The target is a DNA-binding MarR family transcriptional regulator from Cellulomonas, possibly one domain of it: MADRITVTLHELVALLDAYADDVLRAEHAITFGDYRYLATLAELDRPDITELARCLMLTKAAVSKHLPSLEARGWVERSADPAHGRRVVVGLTPAGVRVVDEAGGRLDADFAATFTGGHPPLDLDALHAGLRTAVVRVQEKLGGPPPR

The starting design is a 64-residue minibinder: MTEEERREAEAAVAANEFAVPIYNRLMSRFTAGTPRARRIIAFGQRKKEHAERMIRKYSRLLAA

Structure prediction before any mutation:
């Protein structure tokens, strides 16, 4: 079986996700799946449901069905957009922000240490730059505007 | 079903069919020798089972 870069990338992501799920459950009482909602909300800053679903690669129906459980946990809230009275936006509560900040920082530190802790250590800056370049090139191939 | 809904369902089947072997390989990298290894295997099993359920769900919708 050929060793393909795309298979390697998917396997790496699956391993990272499994580790994150383990840490998140033990230290923050949150699953990786739920954490992905919170982390995405932190990056998008009060998106509407359409934007959130697009970024999560889920349907609007699936997102709408899942949000009540995150609200019940006290991590997210929904509200009307003051500038667009019929538009519903989703944001993090202070508790949701704390989970993202603490867990995200913990995971970032763990992954950085893991990647650099071998002998010889991986060059994280070179790896990140190469991966970022690849993202841009694939976006352009798919007809997206170049990020310049 | 709208054309957009059909495209979404087809994409969901394809994505989940692709995911199953990834989680099988994830689980195969570990033996249940430590509590962490057992939890990683359990994570992989949950993700695989979810993908299989999504394949069945969307395949049924596409057949209707």
């Amino acid at each position: 079986m050929a060793d393909r870069i795309t298979v390697t990338l998917h396997e790496l992501v699956a391993l990272l996700d499994a580790y994150a799920d383990d840490v998140l459950r033990a230290e923050h009482a949150i699953t990786f799946g739920d954490y992905r909602y919170l982390a995405t909300l932190a990056e998008l800053d009060r998106p509407d449901i359409t934007e959130l679903a697009r970024c999560l690669m889920l349907t609007k129906a699936a997102v709408s069905k899942h949000l009540p459980s995150l609200e019940a946990r006290g991590w997210v809230e929904r509200s009307a957009d003051p500038a667009h009275g019929r538009r519903v936006v989703v944001g993090l509560t202070p508790a949701g922000v704390r989970v993202v900040d603490e867990a995200g920082g913990r995971l970032d530190a763990d992954f950085a240490a893991t990647f650099t802790g071998g002998h010889p250590p991986l060059d994280l800056d070179a790896l990140h730059a190469g991966l970022r370049t690849a993202v841009v090139r694939v976006q352009e191939k798919l007809g997206g505007p170049p990020p310049r | 079903m709208t054309e957009e809904e059909r495209r979404e369902a087809e994409a969901a089947v394809a994505a989940n069919e692709f995911a199953v072997p990834i989680y099988n390989r994830l689980m195969s990298r570990f033996t249940a020798g430590t509590p962490r290894a057992r939890r990683i295997i359990a994570f992989g099993q949950r993700k695989k089972e979810h993908a299989e359920r999504m394949i069945r769900k969307y395949s049924r919708l596409l057949a209707a």

The site is a helix near the target's N-terminus, where nonpolar L15 and A18 lie among acidic residues. From the binder's first helix, F18 and I22 rest against target H10, R25 and R29 form salt bridges with E11, and L26 meets L15, as does F30 in the following loop. From its second helix, I40 and F43 cover target A18, R36 and R39 pair with D22, and R46 pairs with D21.

All structures and binding effects here are computed, not measured. Each trial swaps binder residues in the working design, the best so far, and is compared with it.

What does E8K/R39L do to the starting design?

Result: Predicted binding is far weaker, and the swaps are dropped. The model cannot place the variant reliably. Binder E8 had no stable contact, while R39 paired with target D22. Leucine cannot form that salt bridge, a plausible cause, though the swaps are not tested separately.

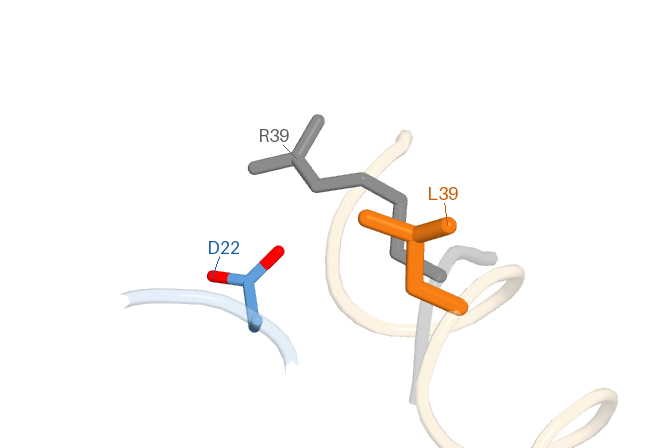
R39L near target D22, with the old side chain gray, the new one orange and target residues blue. These views use one predicted model apiece and draw its polar contacts as dashes; the text goes by what most predictions agree on, which may be fewer bonds.

How does I22A/L26Y/R46K fare?

Result: It ranks much worse and is set aside. No dependable pose emerges. Alanine offers less surface to target H10, tyrosine may crowd L15, and lysine keeps the charge that paired with D21 but changes its geometry. Any of these could contribute.

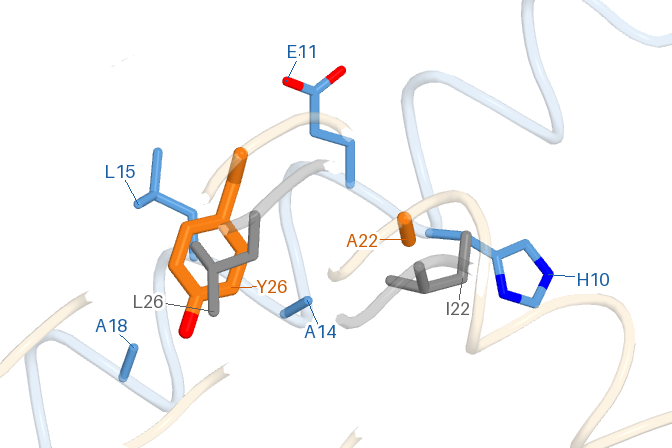
L26Y and I22A with target H10, E11, A14, L15 and A18.

What follows from R25Y/R29L/F30L?

Result: The variant is far less likely to bind, by the model, and is not kept. Its position on the target is uncertain. The arginines that paired with target E11 are gone, as is the ring against L15, so lost charge pairing and lost packing are both suspects.

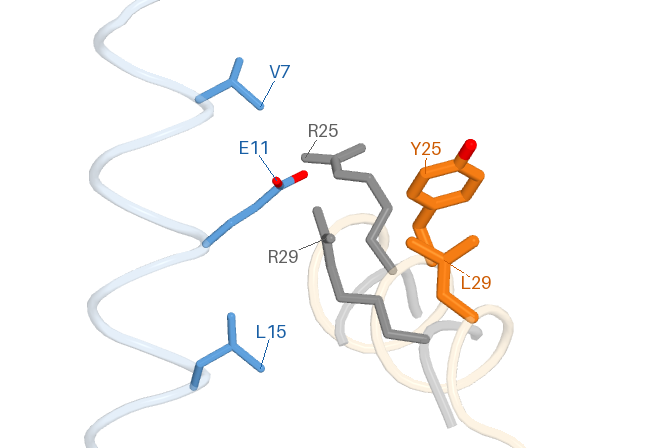
R25Y and R29L, overlaid on the working design's pose, with target V7, E11 and L15.

What about L26V alone?

Result: Predicted binding is essentially unchanged, and the starting design stays. The shorter valine still reaches target L15. Elsewhere, binder Y23 gains contact with target A14, and binder R25 a salt bridge with D3, without a net benefit.

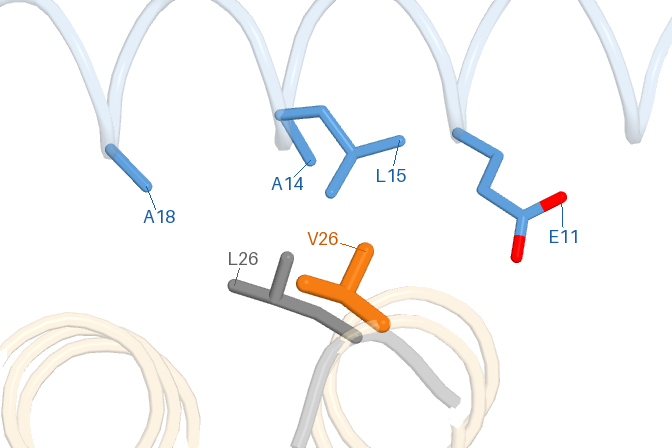
L26V with target E11, A14, L15 and A18.

How does the interface respond to I22P/I40L?

Result: The modelled interface deteriorates, so neither swap stays. Proline still touches target H10, leucine still touches A18, and binder Y23 picks up A14. The contacts do not explain the decline; proline may strain the helix, or leucine may fit less snugly.

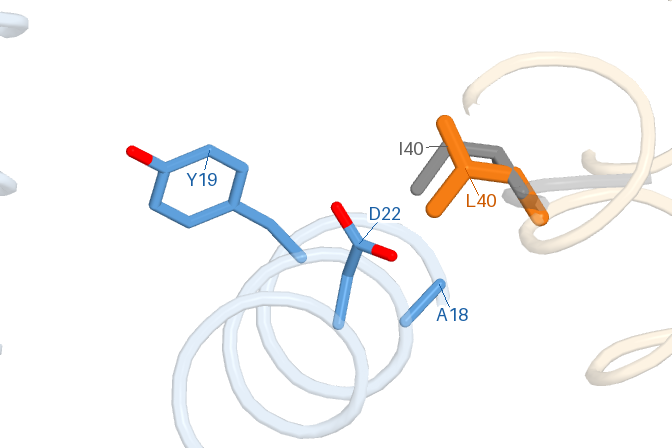
I40L with target A18, Y19 and D22.

What happens with I40A/F43I?

Result: The pair is expected to reduce affinity sharply and is discarded. The model finds no settled arrangement. Binder I40 covered target A18, and the F43 ring spanned D17, A18 and D21. Shrinking both probably leaves this patch poorly covered.

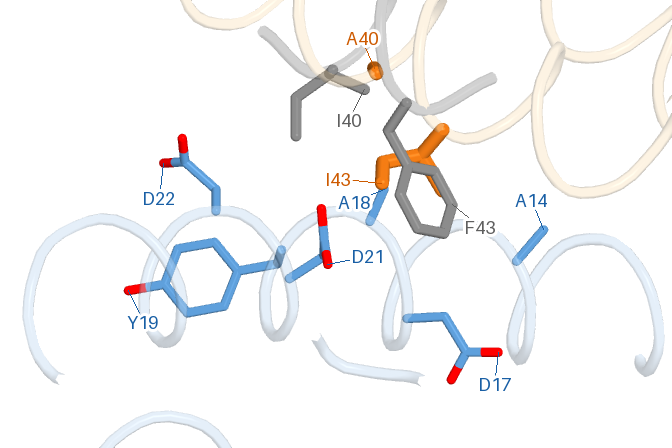
F43I and I40A with target A14, D17, A18, Y19, D21 and D22.

Where does L26I/R29N/F30L leave the design?

Result: It ranks worse, and the starting design stands. Isoleucine keeps target L15 and adds A14, but asparagine offers E11 a hydrogen bond in place of a salt bridge, and L30 loses the hold F30 had on L15. Those losses may outweigh the added packing.

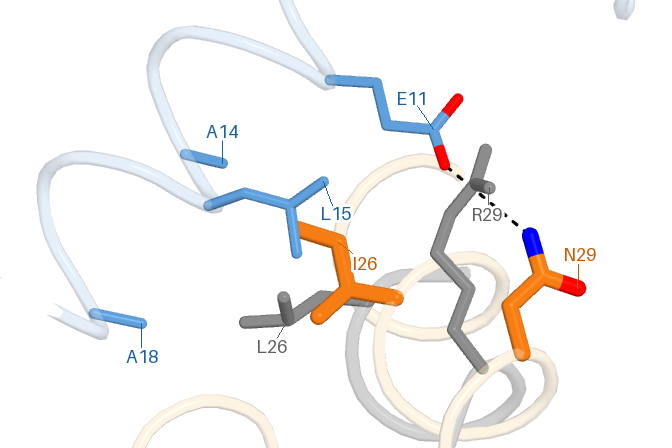
L26I and R29N with target E11, A14, L15 and A18.

What does P21E do in the first helix?

Result: Predicted binding is stronger, and P21E enters the working design. Neither residue makes a lasting target contact in this comparison, so the effect may be indirect. Proline lacks the backbone hydrogen that helices use for hydrogen bonding, and glutamate may give a more regular helix.

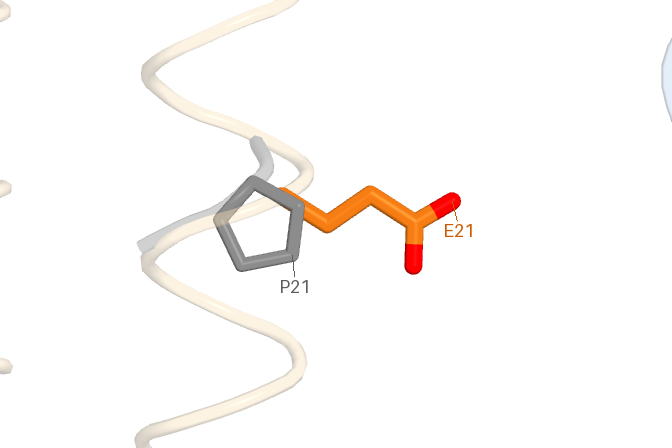
P21E, with no target residue close enough to be drawn.

What comes of E10R/A19M/L26V?

Result: The modelled interface improves, and all three swaps are carried forward. Binder M19 reaches target H10, which alanine did not, and binder I22 gains V7. Valine keeps L15, while binder position 10 remains out of contact. L26V alone was neutral earlier, so methionine's reach is an attractive explanation, though it is not isolated.

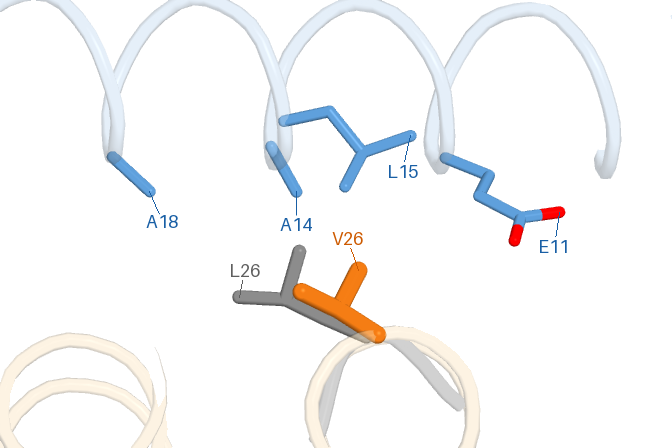
L26V with target E11, A14, L15 and A18.

Does A15G make a difference?

Result: The design ranks about the same, and alanine stays. Neither residue engages the target. Glycine usually loosens a helix, but no cost shows here.

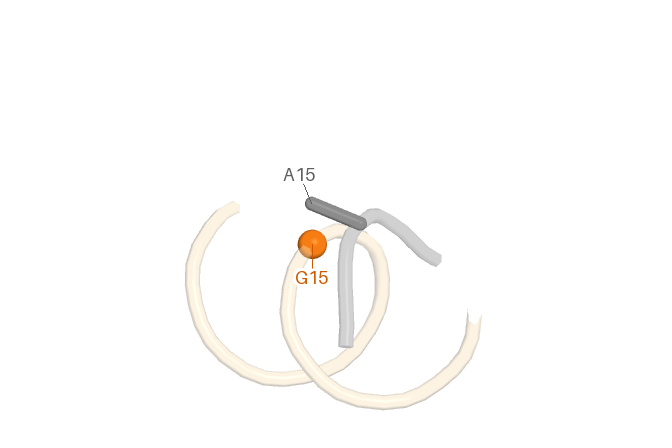
A15G, with no target residue near enough to show.

What is the effect of S28P/G44L?

Result: Together they are expected to enhance affinity, and both join the working design. Leucine contacts target A18, where glycine had no side chain to offer, and binder V26 now also touches E11. Position 28 has no lasting contact before or after. Better cover of A18 is a likely reason, although proline could help by reshaping the end of the first helix.

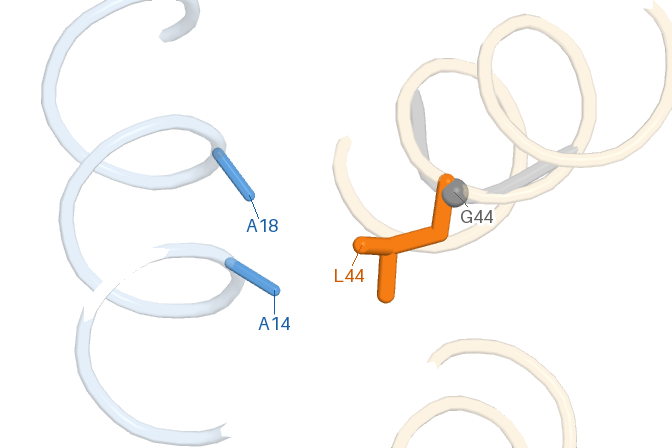
G44L with target A14 and A18.

What if the only swap is R39D?

Result: Predicted binding is weaker, so arginine is retained. Its salt bridge with target D22 gives way to neighboring negative charges. This isolated swap suggests that the charge facing D22 matters, consistent with the earlier trial containing R39L.

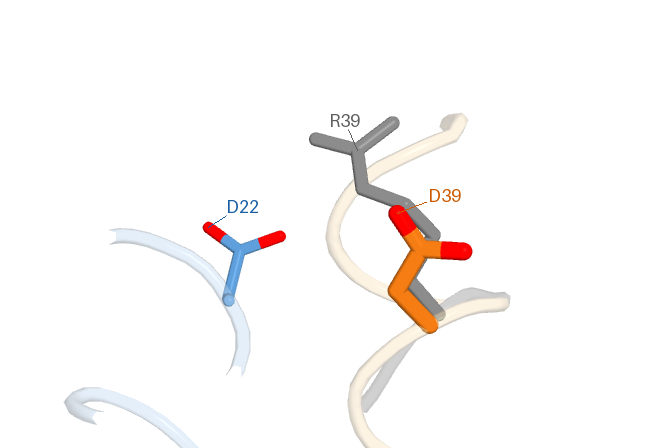
R39D with target D22.

How does M54E compare?

Result: The variant is about as likely to bind, by the model, and is not adopted. Neither side chain holds a contact with the target, which may be why the added charge matters little.

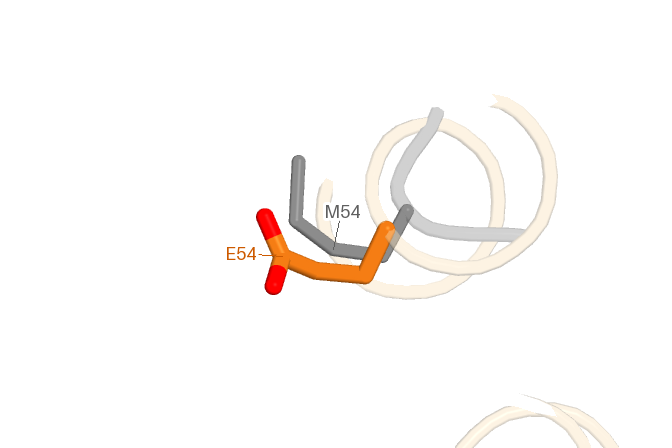
M54E, with no target residue in drawing range.

What does F18Y/I40L bring?

Result: The pair is expected to reduce affinity and is left out. Binder F18 by now touches target M1, V7 and H10; tyrosine loses V7, perhaps because its hydroxyl shifts the ring. Leucine keeps target A18, and binder L44 gains A14. I40L has appeared in two unfavorable combinations, but never alone, so its share is unknown.

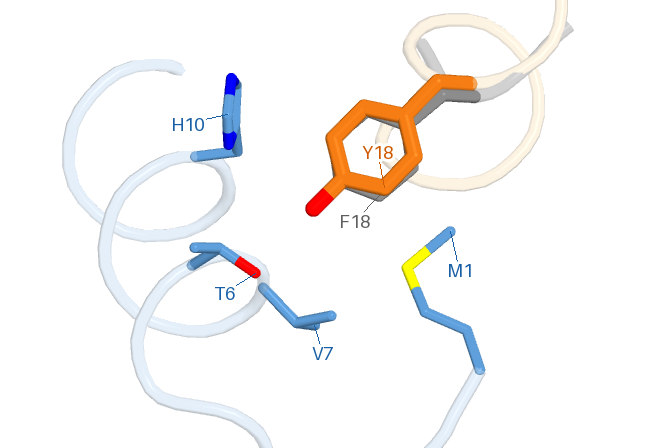
F18Y with target M1, T6, V7 and H10.

How does the connecting loop take A32P?

Result: The modelled interface holds level, and the working design is unchanged. Neither residue has a persistent target contact, and the loop appears to tolerate proline's rigidity.

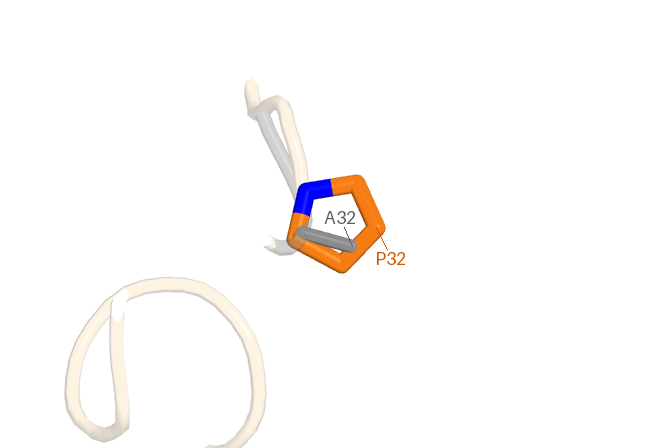
A32P, with no target residue nearby to draw.

What happens with R25N/L44R?

Result: Predicted binding is much weaker, and both swaps are rejected. The variant cannot be positioned with confidence. Binder R25 lay against target V7 and paired with E11, a role the short, neutral asparagine is unlikely to fill. Arginine at 44 also brings a charge to where leucine met nonpolar A18. Either could be responsible.

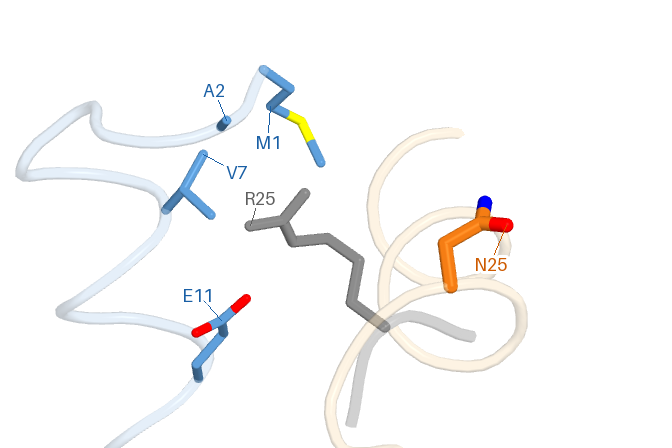
R25N, overlaid on the working design's pose, with target M1, A2, V7 and E11.

The best design carries E10R/A19M/P21E/L26V/S28P/G44L. Its predicted binding is far stronger than at the start, and the model is confident of its interface: MTEEERREARAAVAANEFMVEIYNRVMPRFTAGTPRARRIIAFLQRKKEHAERMIRKYSRLLAA

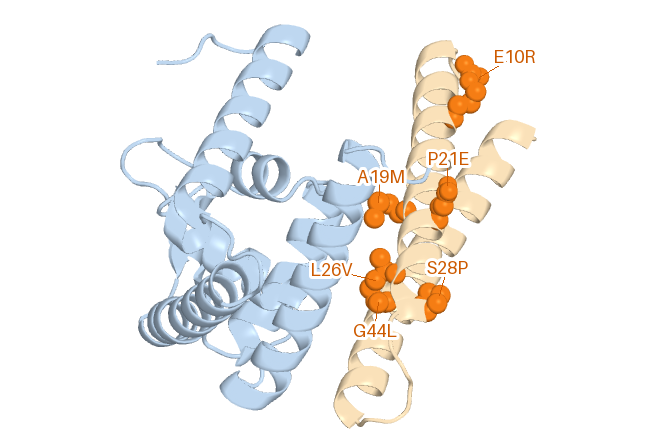
The final complex, with the target pale blue, the binder pale orange and side chains that differ from the start as orange spheres.

What does this target want from a binder? The predictions favor a nonpolar strip along its helix. Binder F18, M19 and I22 gather around target H10, with F18 and I22 also reaching V7. Y23 meets A14, a modest aliphatic residue at 26 and the F30 ring cover L15, and bulky I40, F43 and L44 surround A18. At binder position 21, glutamate is favored over proline, and in the final model it touches target M1.

Beside that strip, the predictions favor long, positive side chains: binder R25 and R29 for target E11, R36 and R39 for D22, and R46 for D21, although R46 also lies near the target's own R25. The clearest thing to avoid is an acid facing D22. Combinations that remove the arginines at E11, shrink or charge the cover over A18, or put proline at binder position 22 also fare poorly in the model, though their individual effects remain unresolved.